# A helical minibinder against a TetR-family regulator from Ktedonobacterales

The starting design was a 73-residue minibinder that laid two helices against a TetR-family transcriptional regulator from Ktedonobacterales. All structures and binding outcomes here came from computational prediction, and none was measured experimentally.

Target sequence: MNPKDQRVDAQHNRAAILAAAHDLLSTHKTVSLNAIAKKAGVANGTLYRHFSTREELILELYCHDVQRHADTVDQLLQEMEPLAALRVWIEQLAVYARMKHGLGEALTKAAESNVVQRTYQPVIQALSCLLKKAEDAGQIRSNIIPDDVLLVAGALWRVPQDQAGIKQAERLLDLILRGLR

Starting design: SDEIDEAWDDLEMLILKAMMAAHRAFQAINEALKSGELTEEEAKELKKKVDENIKKQFKEFAKIAEKLEELDQ

Modelled complex:
């Protein structure tokens, strides 16, 4: 096996581990590293080479999910107008913000790392890109501060998870977006 | 319960605000470095203080999250 094949296999293993962890943690409050390795189809030793502790794995999962969400901006802008892309992107961000399993473990590990650059920065950069594109298209006014939009959008993850809550979230997002025009 | 759900929501907002404040501090330090108001060594020291503060806050948030996880069972 040449070195390039080993790097591709390592990238696939890391992605498989994170996908398995995401799936298991979305449905179970407690999940062992062994269960994650089994679901990912990797040996336990392979998992430990990627993630030394459960806390590290959970923090890496949050950072990975954040970056994947930030990376959706280009696809959304290819599919729809910038203001519509902003709406969809904020709706999807609220879904990620509701994931609570392992948050204490992630925060414990975050106290030992530089998490702001790995989470907040990609989010605010993606939001800033969407806001700039919408401004350039004449869909919103100039001088919108992205941090203010993100803070106000935080109200979306306080709504109930039922049908009334879904309708409330839609009304709140409408208010936010109209406030940008 | 509704009270536990509200506490989770409040914790998440506190985390967001803490990250926002840290990000704004890093940006202000970078701008001061670019303008020459800070040396590279001064900027590094200030960034270290911001980093230490956010890490301290995350330790407190982790304690709250652990308690909420216990109550949410």
């Amino acid at each position: 096996m040449n070195p390039k094949d080993q790097r591709v296999d390592a990238q696939h293993n890391r992605a498989a581990i994170l996908a398995a962890a995401h799936d298991l943690l979305s449905t179970h409050k407690t999940v062992s590293l062994n269960a994650i390795a089994k679901k990912a189809g990797v040996a336990n030793g392979t998992l430990y080479r990627h993630f030394s502790t459960r806390e590290e794995l959970i923090l890496e999962l949050y950072c990975h999910d954040v970056q994947r969400h930030a990376d959706t901006v280009d696809q959304l802008l290819q599919e729809m107008e910038p203001l519509a892309a902003l709406r969809v992107w904020i709706e999807q961000l609220a879904v990620y913000a509701r994931m609570k399993h392992g948050l204490g473990e992630a925060l414990t590990k975050a106290a030992e790392s530089n998490v702001v650059q790995r989470t907040y920065q990609p989010v605010i950069q993606a939001l800033s890109c969407l806001l700039k594109k919408a401004e350039d298209a004449g869909q919103i006014r100039s001088n919108i501060i992205p941090d203010d939009v993100l803070l106000v959008a935080g109200a979306l993850w306080r709504v109930p998870q039922d049908q009334a809550g879904i309708k409330q979230a839609e009304r709140l997002l409408d208010l936010i977006l109209r406030g940008l025009r | 319960s509704d009270e536990i759900d509200e506490a989770w929501d409040d914790l998440e907002m506190l985390i967001l605000k803490a990250m926002m404040a840290a990000h704004r501090a890093f940006q202000a330090i970078n701008e001061a470095l670019k303008s020459g108001e800070l040396t590279e060594e001064e900027a590094k020291e200030l960034k270290k203080k911001v980093d230490e503060n956010i890490k301290k806050q995350f330790k407190e948030f982790a304690k709250i999250a652990e308690k909420l996880e216990e109550l949410d069972q």

Helix 1 made most of the contacts. Its Leu16, Met19, Met20 and His23 gathered around target Tyr120, while its Asp10 and Arg24 formed salt bridges with target Arg158 and Asp147, respectively. Helix 2 covered target Leu107 and Ala111, chiefly through Phe58. Each candidate carried mutations in the binder and was compared with the baseline, the best design up to that point.

## The rim and the binder's tail

The first candidate was I15V+D51N+D72E. Ile15 rested on target Leu107, Asp51 grazed target Asn114, and Asp72 had no stable partner. The combination was predicted to be neutral and was not kept. Val15 still reached Leu107 and Glu72 paired with target Lys29, but binder Trp8 lost target Lys100. An exposed salt bridge may have been worth little in competition with water.

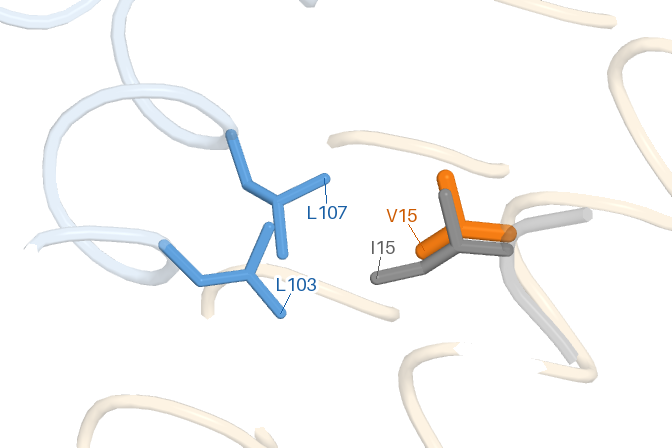
I15V beside target Leu103 and Leu107, with the old side chain gray, the new one orange and target residues blue. These views use one predicted model apiece and draw its polar contacts as dashes; only those that persist from model to model count as bonds in the text.

E69D shortened a glutamate that hydrogen-bonded to the backbone of target Gly104. Predicted affinity was essentially unchanged, and the baseline stayed. Asp69 held no lasting contact, which suggested that the hydrogen bond had contributed little.

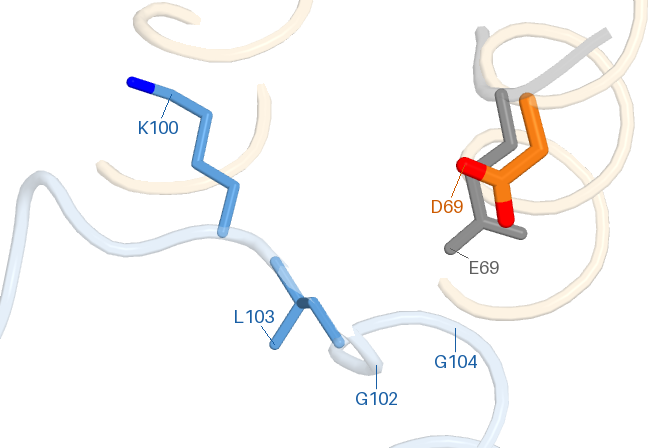
E69D near target Lys100, Gly102, Leu103 and Gly104.

## Helix 1 along the target's face

M20F replaced a methionine lying across target Tyr120, Asp147 and Leu151. It underperformed in silico and was dropped. Phe20 retained only Asp147, while binder Lys17 lost target Leu151 and binder Arg24 lost its salt bridge. The rigid ring probably could not follow a surface that suited a flexible chain.

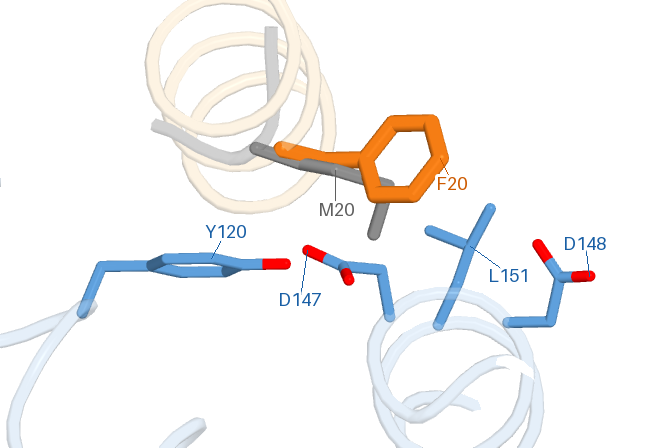
M20F with target Tyr120, Asp147, Asp148 and Leu151.

E12M changed a glutamate that leaned against target Lys100. The mutation was expected to enhance affinity, and this candidate became the baseline. Met12 made only glancing contact with target Ala97 and Leu103, so added packing hardly explained the gain. Removing a charge from beside these nonpolar residues may have lowered the cost of shedding water.

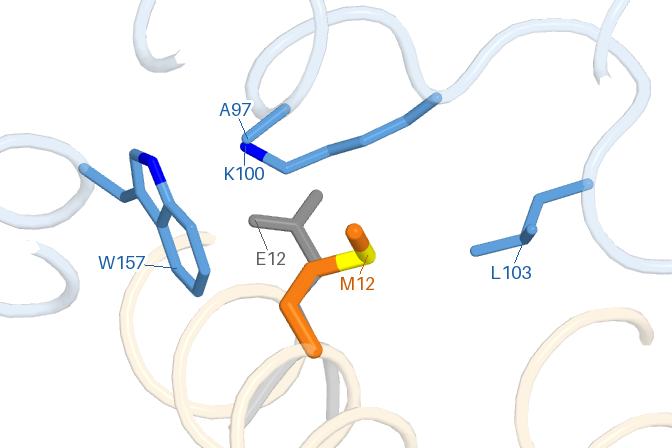
E12M among target Ala97, Lys100, Leu103 and Trp157.

## Helix 2 and the patch around target Tyr120

In the baseline, Ala62 sat on target Leu107 and Thr108, Glu69 skimmed the region around target Gly104, and the backbone of Asp72 hydrogen-bonded to target Lys29. Changing them by A62V+E69N+D72E proved neutral in silico, so the baseline stood. Val62 kept both partners, whereas Asn69 had none and Glu72 only brushed Lys29. Gains elsewhere, such as binder Ile15 reaching target Leu103, may have been offset by binder Lys55 and Lys59 leaving target Ala111.

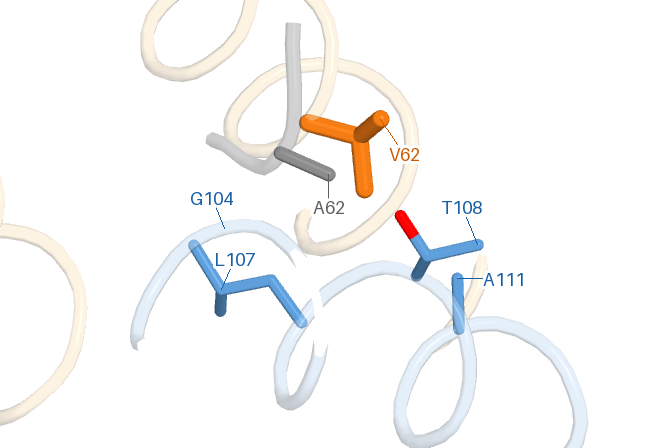
A62V facing target Gly104, Leu107, Thr108 and Ala111.

M20I+A62G+D72E revisited Ala62 and Asp72, along with Met20 on target Tyr120, Asp147 and Leu151. Predicted affinity decreased, and the candidate was set aside. Ile20 kept the same partners, but Gly62 made only faint contact, Glu72 had no steady partner, and binder Leu16 lost Tyr120. Glycine's poor helix propensity and isoleucine's branching were both plausible causes.

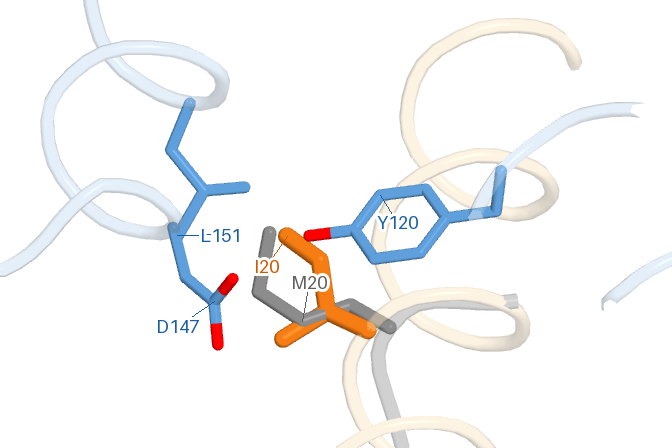
M20I against target Tyr120, Asp147 and Leu151.

The next candidate was D9E+R24Y+F58W. Asp9 paired with target Lys100 and touched Arg158, Arg24 paired with target Asp147, and Phe58 covered target Leu107, Ala110, Ala111 and Val115. It was inferior by the score and was discarded. Glu9 moved its salt bridge to Arg158, Tyr24 hydrogen-bonded to Asp147, and Trp58 covered the same residues as before. The indole may have been too bulky, but the contacts identified no clear cause.

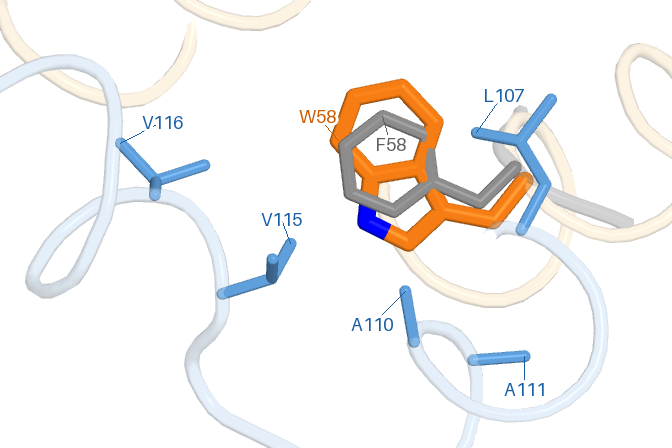
F58W over target Leu107, Ala110, Ala111, Val115 and Val116.

L16F+M20L+E69L altered Leu16, nestled among target Tyr120, Leu150, Leu151 and Trp157, together with neighboring Met20 and the loosely engaged Glu69. It was predicted to be strongly deleterious and went no further. Phe16 kept its partners and Leu69 found none, while Leu20 and binder Lys17 both lost Leu151. Because other changes at position 69 had been tolerated, a poorer fit at 16 or 20 seemed likelier.

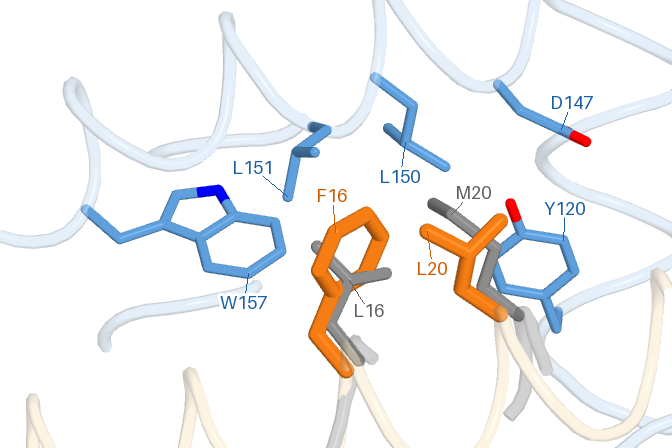
L16F+M20L with target Tyr120, Asp147, Leu150, Leu151 and Trp157.

M20S+H23V+R24K changed Met20 and His23, both on target Tyr120, and Arg24, the partner of target Asp147. Predicted affinity decreased sharply, and the baseline was retained. Ser20 and Val23 still met Tyr120, but Ser20 reached neither Asp147 nor Leu151, and Lys24 formed no salt bridge. The smaller side chains probably left this patch underfilled.

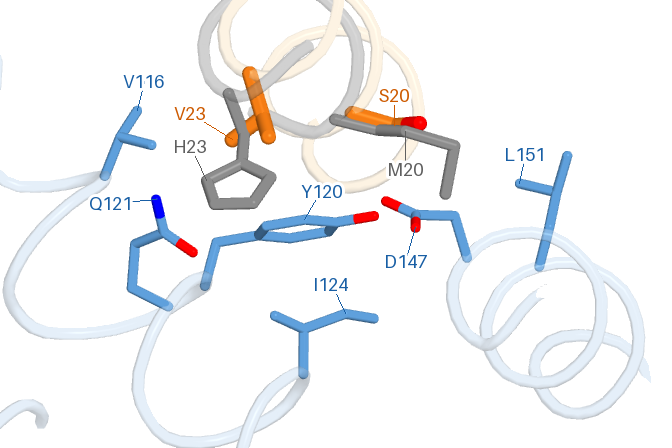
H23V+M20S near target Val116, Tyr120, Gln121, Ile124, Asp147 and Leu151.

A65V enlarged an alanine in marginal contact with target Leu103, Gly104 and Leu107. It performed on a par with the baseline in silico and was not adopted. Val65 settled against Leu103 and Gly104, but binder Asp9, Ala62 and Asp72 each lost a contact, so the changes may have canceled.

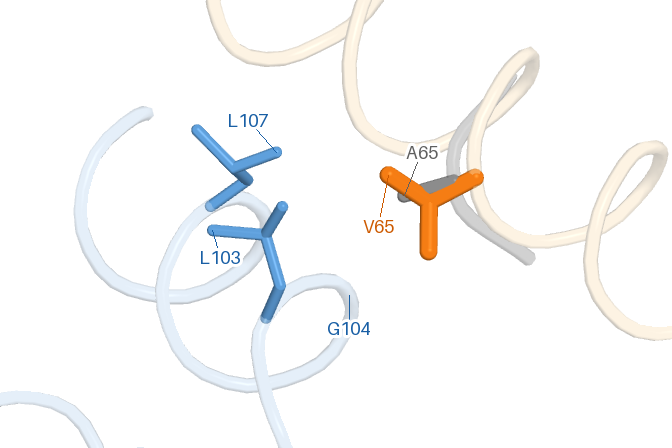
A65V beside target Leu103, Gly104 and Leu107.

## From target Leu107 to Thr119

I15Y+M19T+Q73D replaced Ile15 on target Leu107, Met19 on target Val116 and Tyr120, and Gln73, which grazed target Lys29. The set was expected to reduce affinity greatly and was rejected. Tyr15 added a hydrogen bond to target Thr119, Thr19 kept its partners, and Asp73 paired with Lys29, yet binder Phe58 lost Leu107. Crowding by tyrosine, or the smaller and more polar threonine, may have outweighed the new bonds.

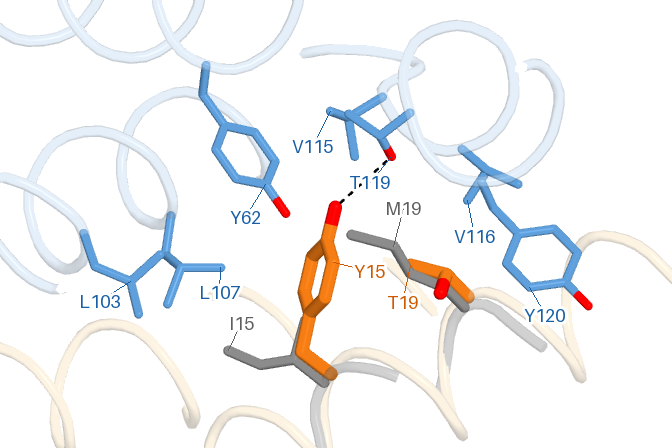
M19T+I15Y with target Tyr62, Leu103, Leu107, Val115, Val116, Thr119 and Tyr120.

K55N exchanged a lysine lying along target Ala111 and Ser113. Predicted affinity held level, and the lysine stayed. Asn55 gave up Ser113 but hydrogen-bonded to the backbone of Ala111, apparently an even trade.

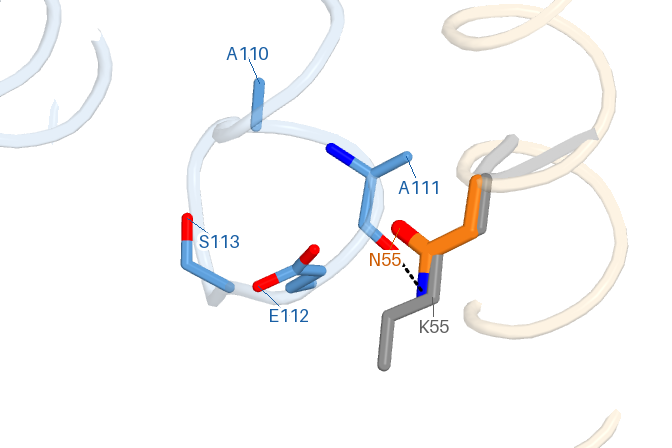
K55N next to target Ala110, Ala111, Glu112 and Ser113.

M19H, on its own, changed the methionine against target Val116 and Tyr120. It was predicted to be deleterious and was not carried forward. His19 kept both contacts and added a hydrogen bond to target Thr119. That bond probably did not repay the cost of burying a polar ring in largely nonpolar surroundings.

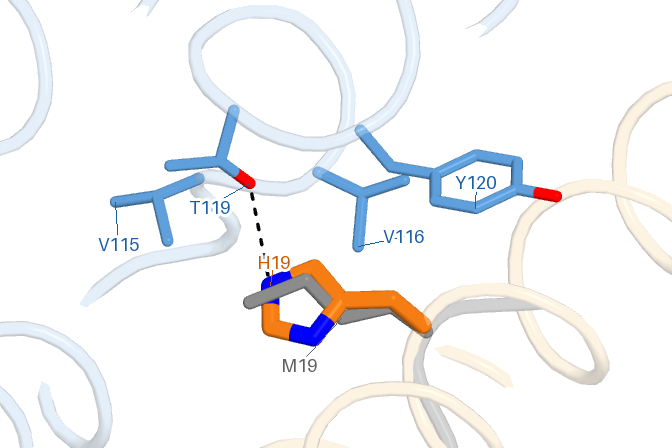
M19H among target Val115, Val116, Thr119 and Tyr120.

## The hydrophobic center and its borders

In I15Y+L16N+F61Y, Ile15 had rested on target Leu107, Phe61 had just brushed it, and Leu16 had occupied the site between target Tyr120 and Trp157. The candidate badly underperformed in silico and was abandoned. No reliable binding pose emerged, so its contacts could not be interpreted. An amide in Leu16's hydrophobic site was a chemically plausible cause, although I15Y had also appeared in another large loss.

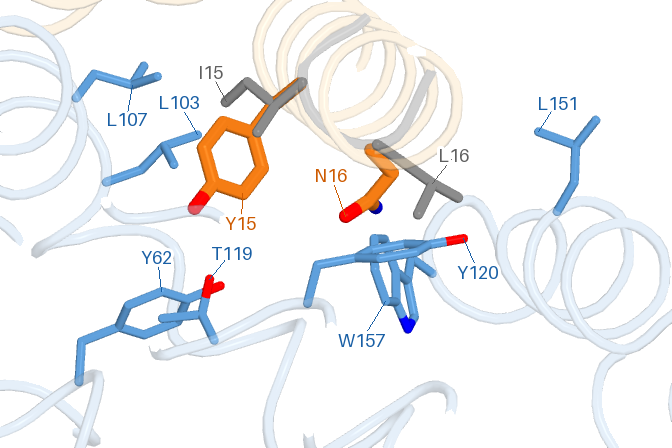
L16N+I15Y with target Tyr62, Leu103, Leu107, Thr119, Tyr120, Leu151 and Trp157.

R24K was then tried alone, replacing the arginine salt-bridged to target Asp147. It was predicted to be neutral, leaving the baseline in place. Lys24 touched Asp147 without forming the bridge, which therefore seemed dispensable. This pointed to positions 20 and 23 as the likelier source of the loss with M20S+H23V+R24K.

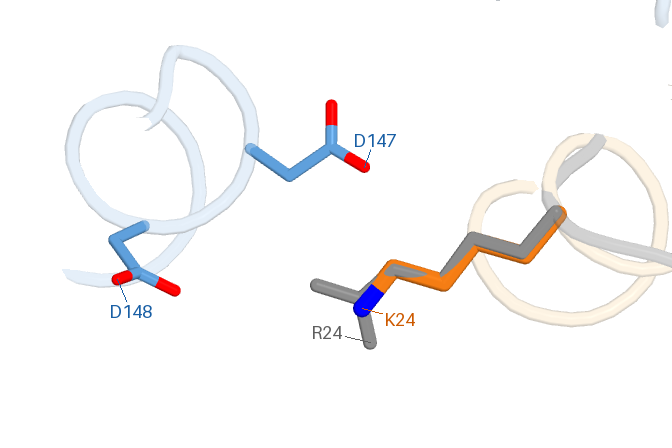
R24K near target Asp147 and Asp148.

K17A+D51N+F61Y changed Lys17, which lay on target Leu151, and Asp51 and Phe61, which lightly touched target Asn114 and Leu107, respectively. It was inferior by the score and was not kept. Ala17 and Asn51 had no stable partners, Tyr61 remained marginal, and binder Phe58 lost target Ala111. Losing lysine's aliphatic cover over Leu151 may have mattered, though the added hydroxyl could also have disturbed helix 2.

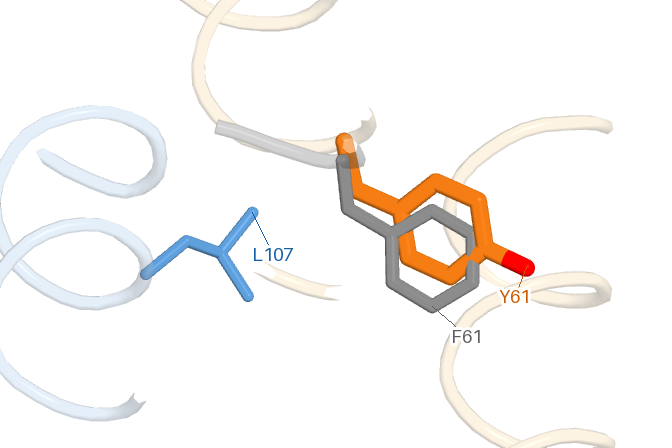
F61Y beside target Leu107.

D9S+M19L+H23Y changed Asp9, next to target Lys100 and Arg158, Met19, on target Val116 and Tyr120, and His23, which rested on Tyr120 alone. The candidate outperformed the baseline in silico and replaced it. Tyr23 spread across target Val116, Gln117, Tyr120, Gln121 and Ile124, while Leu19 preserved methionine's contacts. Ser9 hydrogen-bonded to the backbone of target Trp157, and binder Asp5 took over the salt bridge to Lys100. The broader aromatic cover was a plausible source of the gain, but no mutation was tested separately.

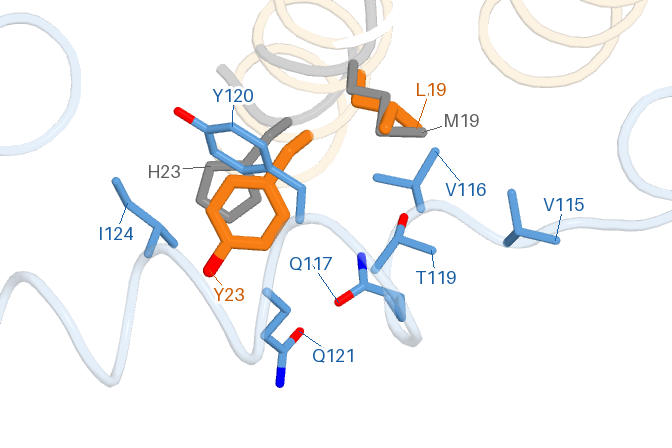
H23Y+M19L with target Val115, Val116, Gln117, Thr119, Tyr120, Gln121 and Ile124.

## The resulting complex

That candidate was the best overall and carried D9S+E12M+M19L+H23Y. It was far superior to the starting design by the score, and its interface was predicted with confidence. In this model, Met12 lay against target Ala97 and Trp157.

Final design: SDEIDEAWSDLMMLILKALMAAYRAFQAINEALKSGELTEEEAKELKKKVDENIKKQFKEFAKIAEKLEELDQ

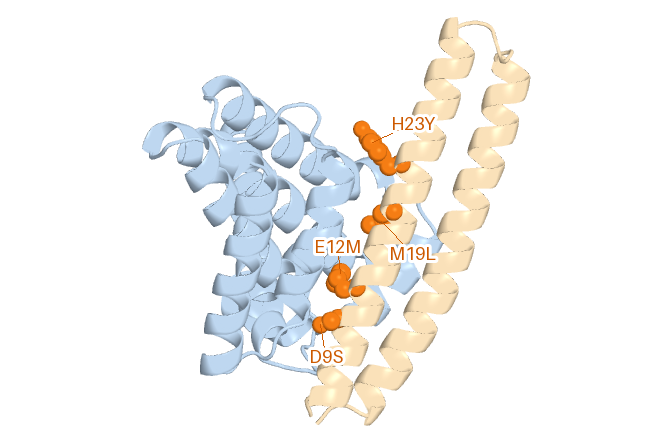
The whole final complex, with the target pale blue, the binder pale orange and the side chains that differ from the start as orange spheres.

## What the target wants from a binder

The predictions favored a nonpolar stripe along helix 1, covering target Tyr120, Leu151 and Trp157. Binder position 12 did better with methionine than glutamate, the only gain traced to a single mutation. Leu16 and Met20 appeared worth keeping, since every candidate that changed either fared worse, although only M20F was isolated. Position 19 suited methionine or leucine, and the best model had tyrosine at 23 and serine at 9. Around target Leu107, the predictions supported a modest aliphatic residue at binder position 15, phenylalanine at 58, and alanine or valine at 62.

The models argued against phenylalanine at 20 and polar residues at 19. Less certainly, they disfavored tyrosine at 15, asparagine at 16, glycine at 62 and trimming Lys17. Conservative polar changes at 24, 55 and 69 made little difference. Extra hydrogen bonds and exposed salt bridges did not reliably raise predicted affinity, and well-fitted nonpolar packing appeared to matter more.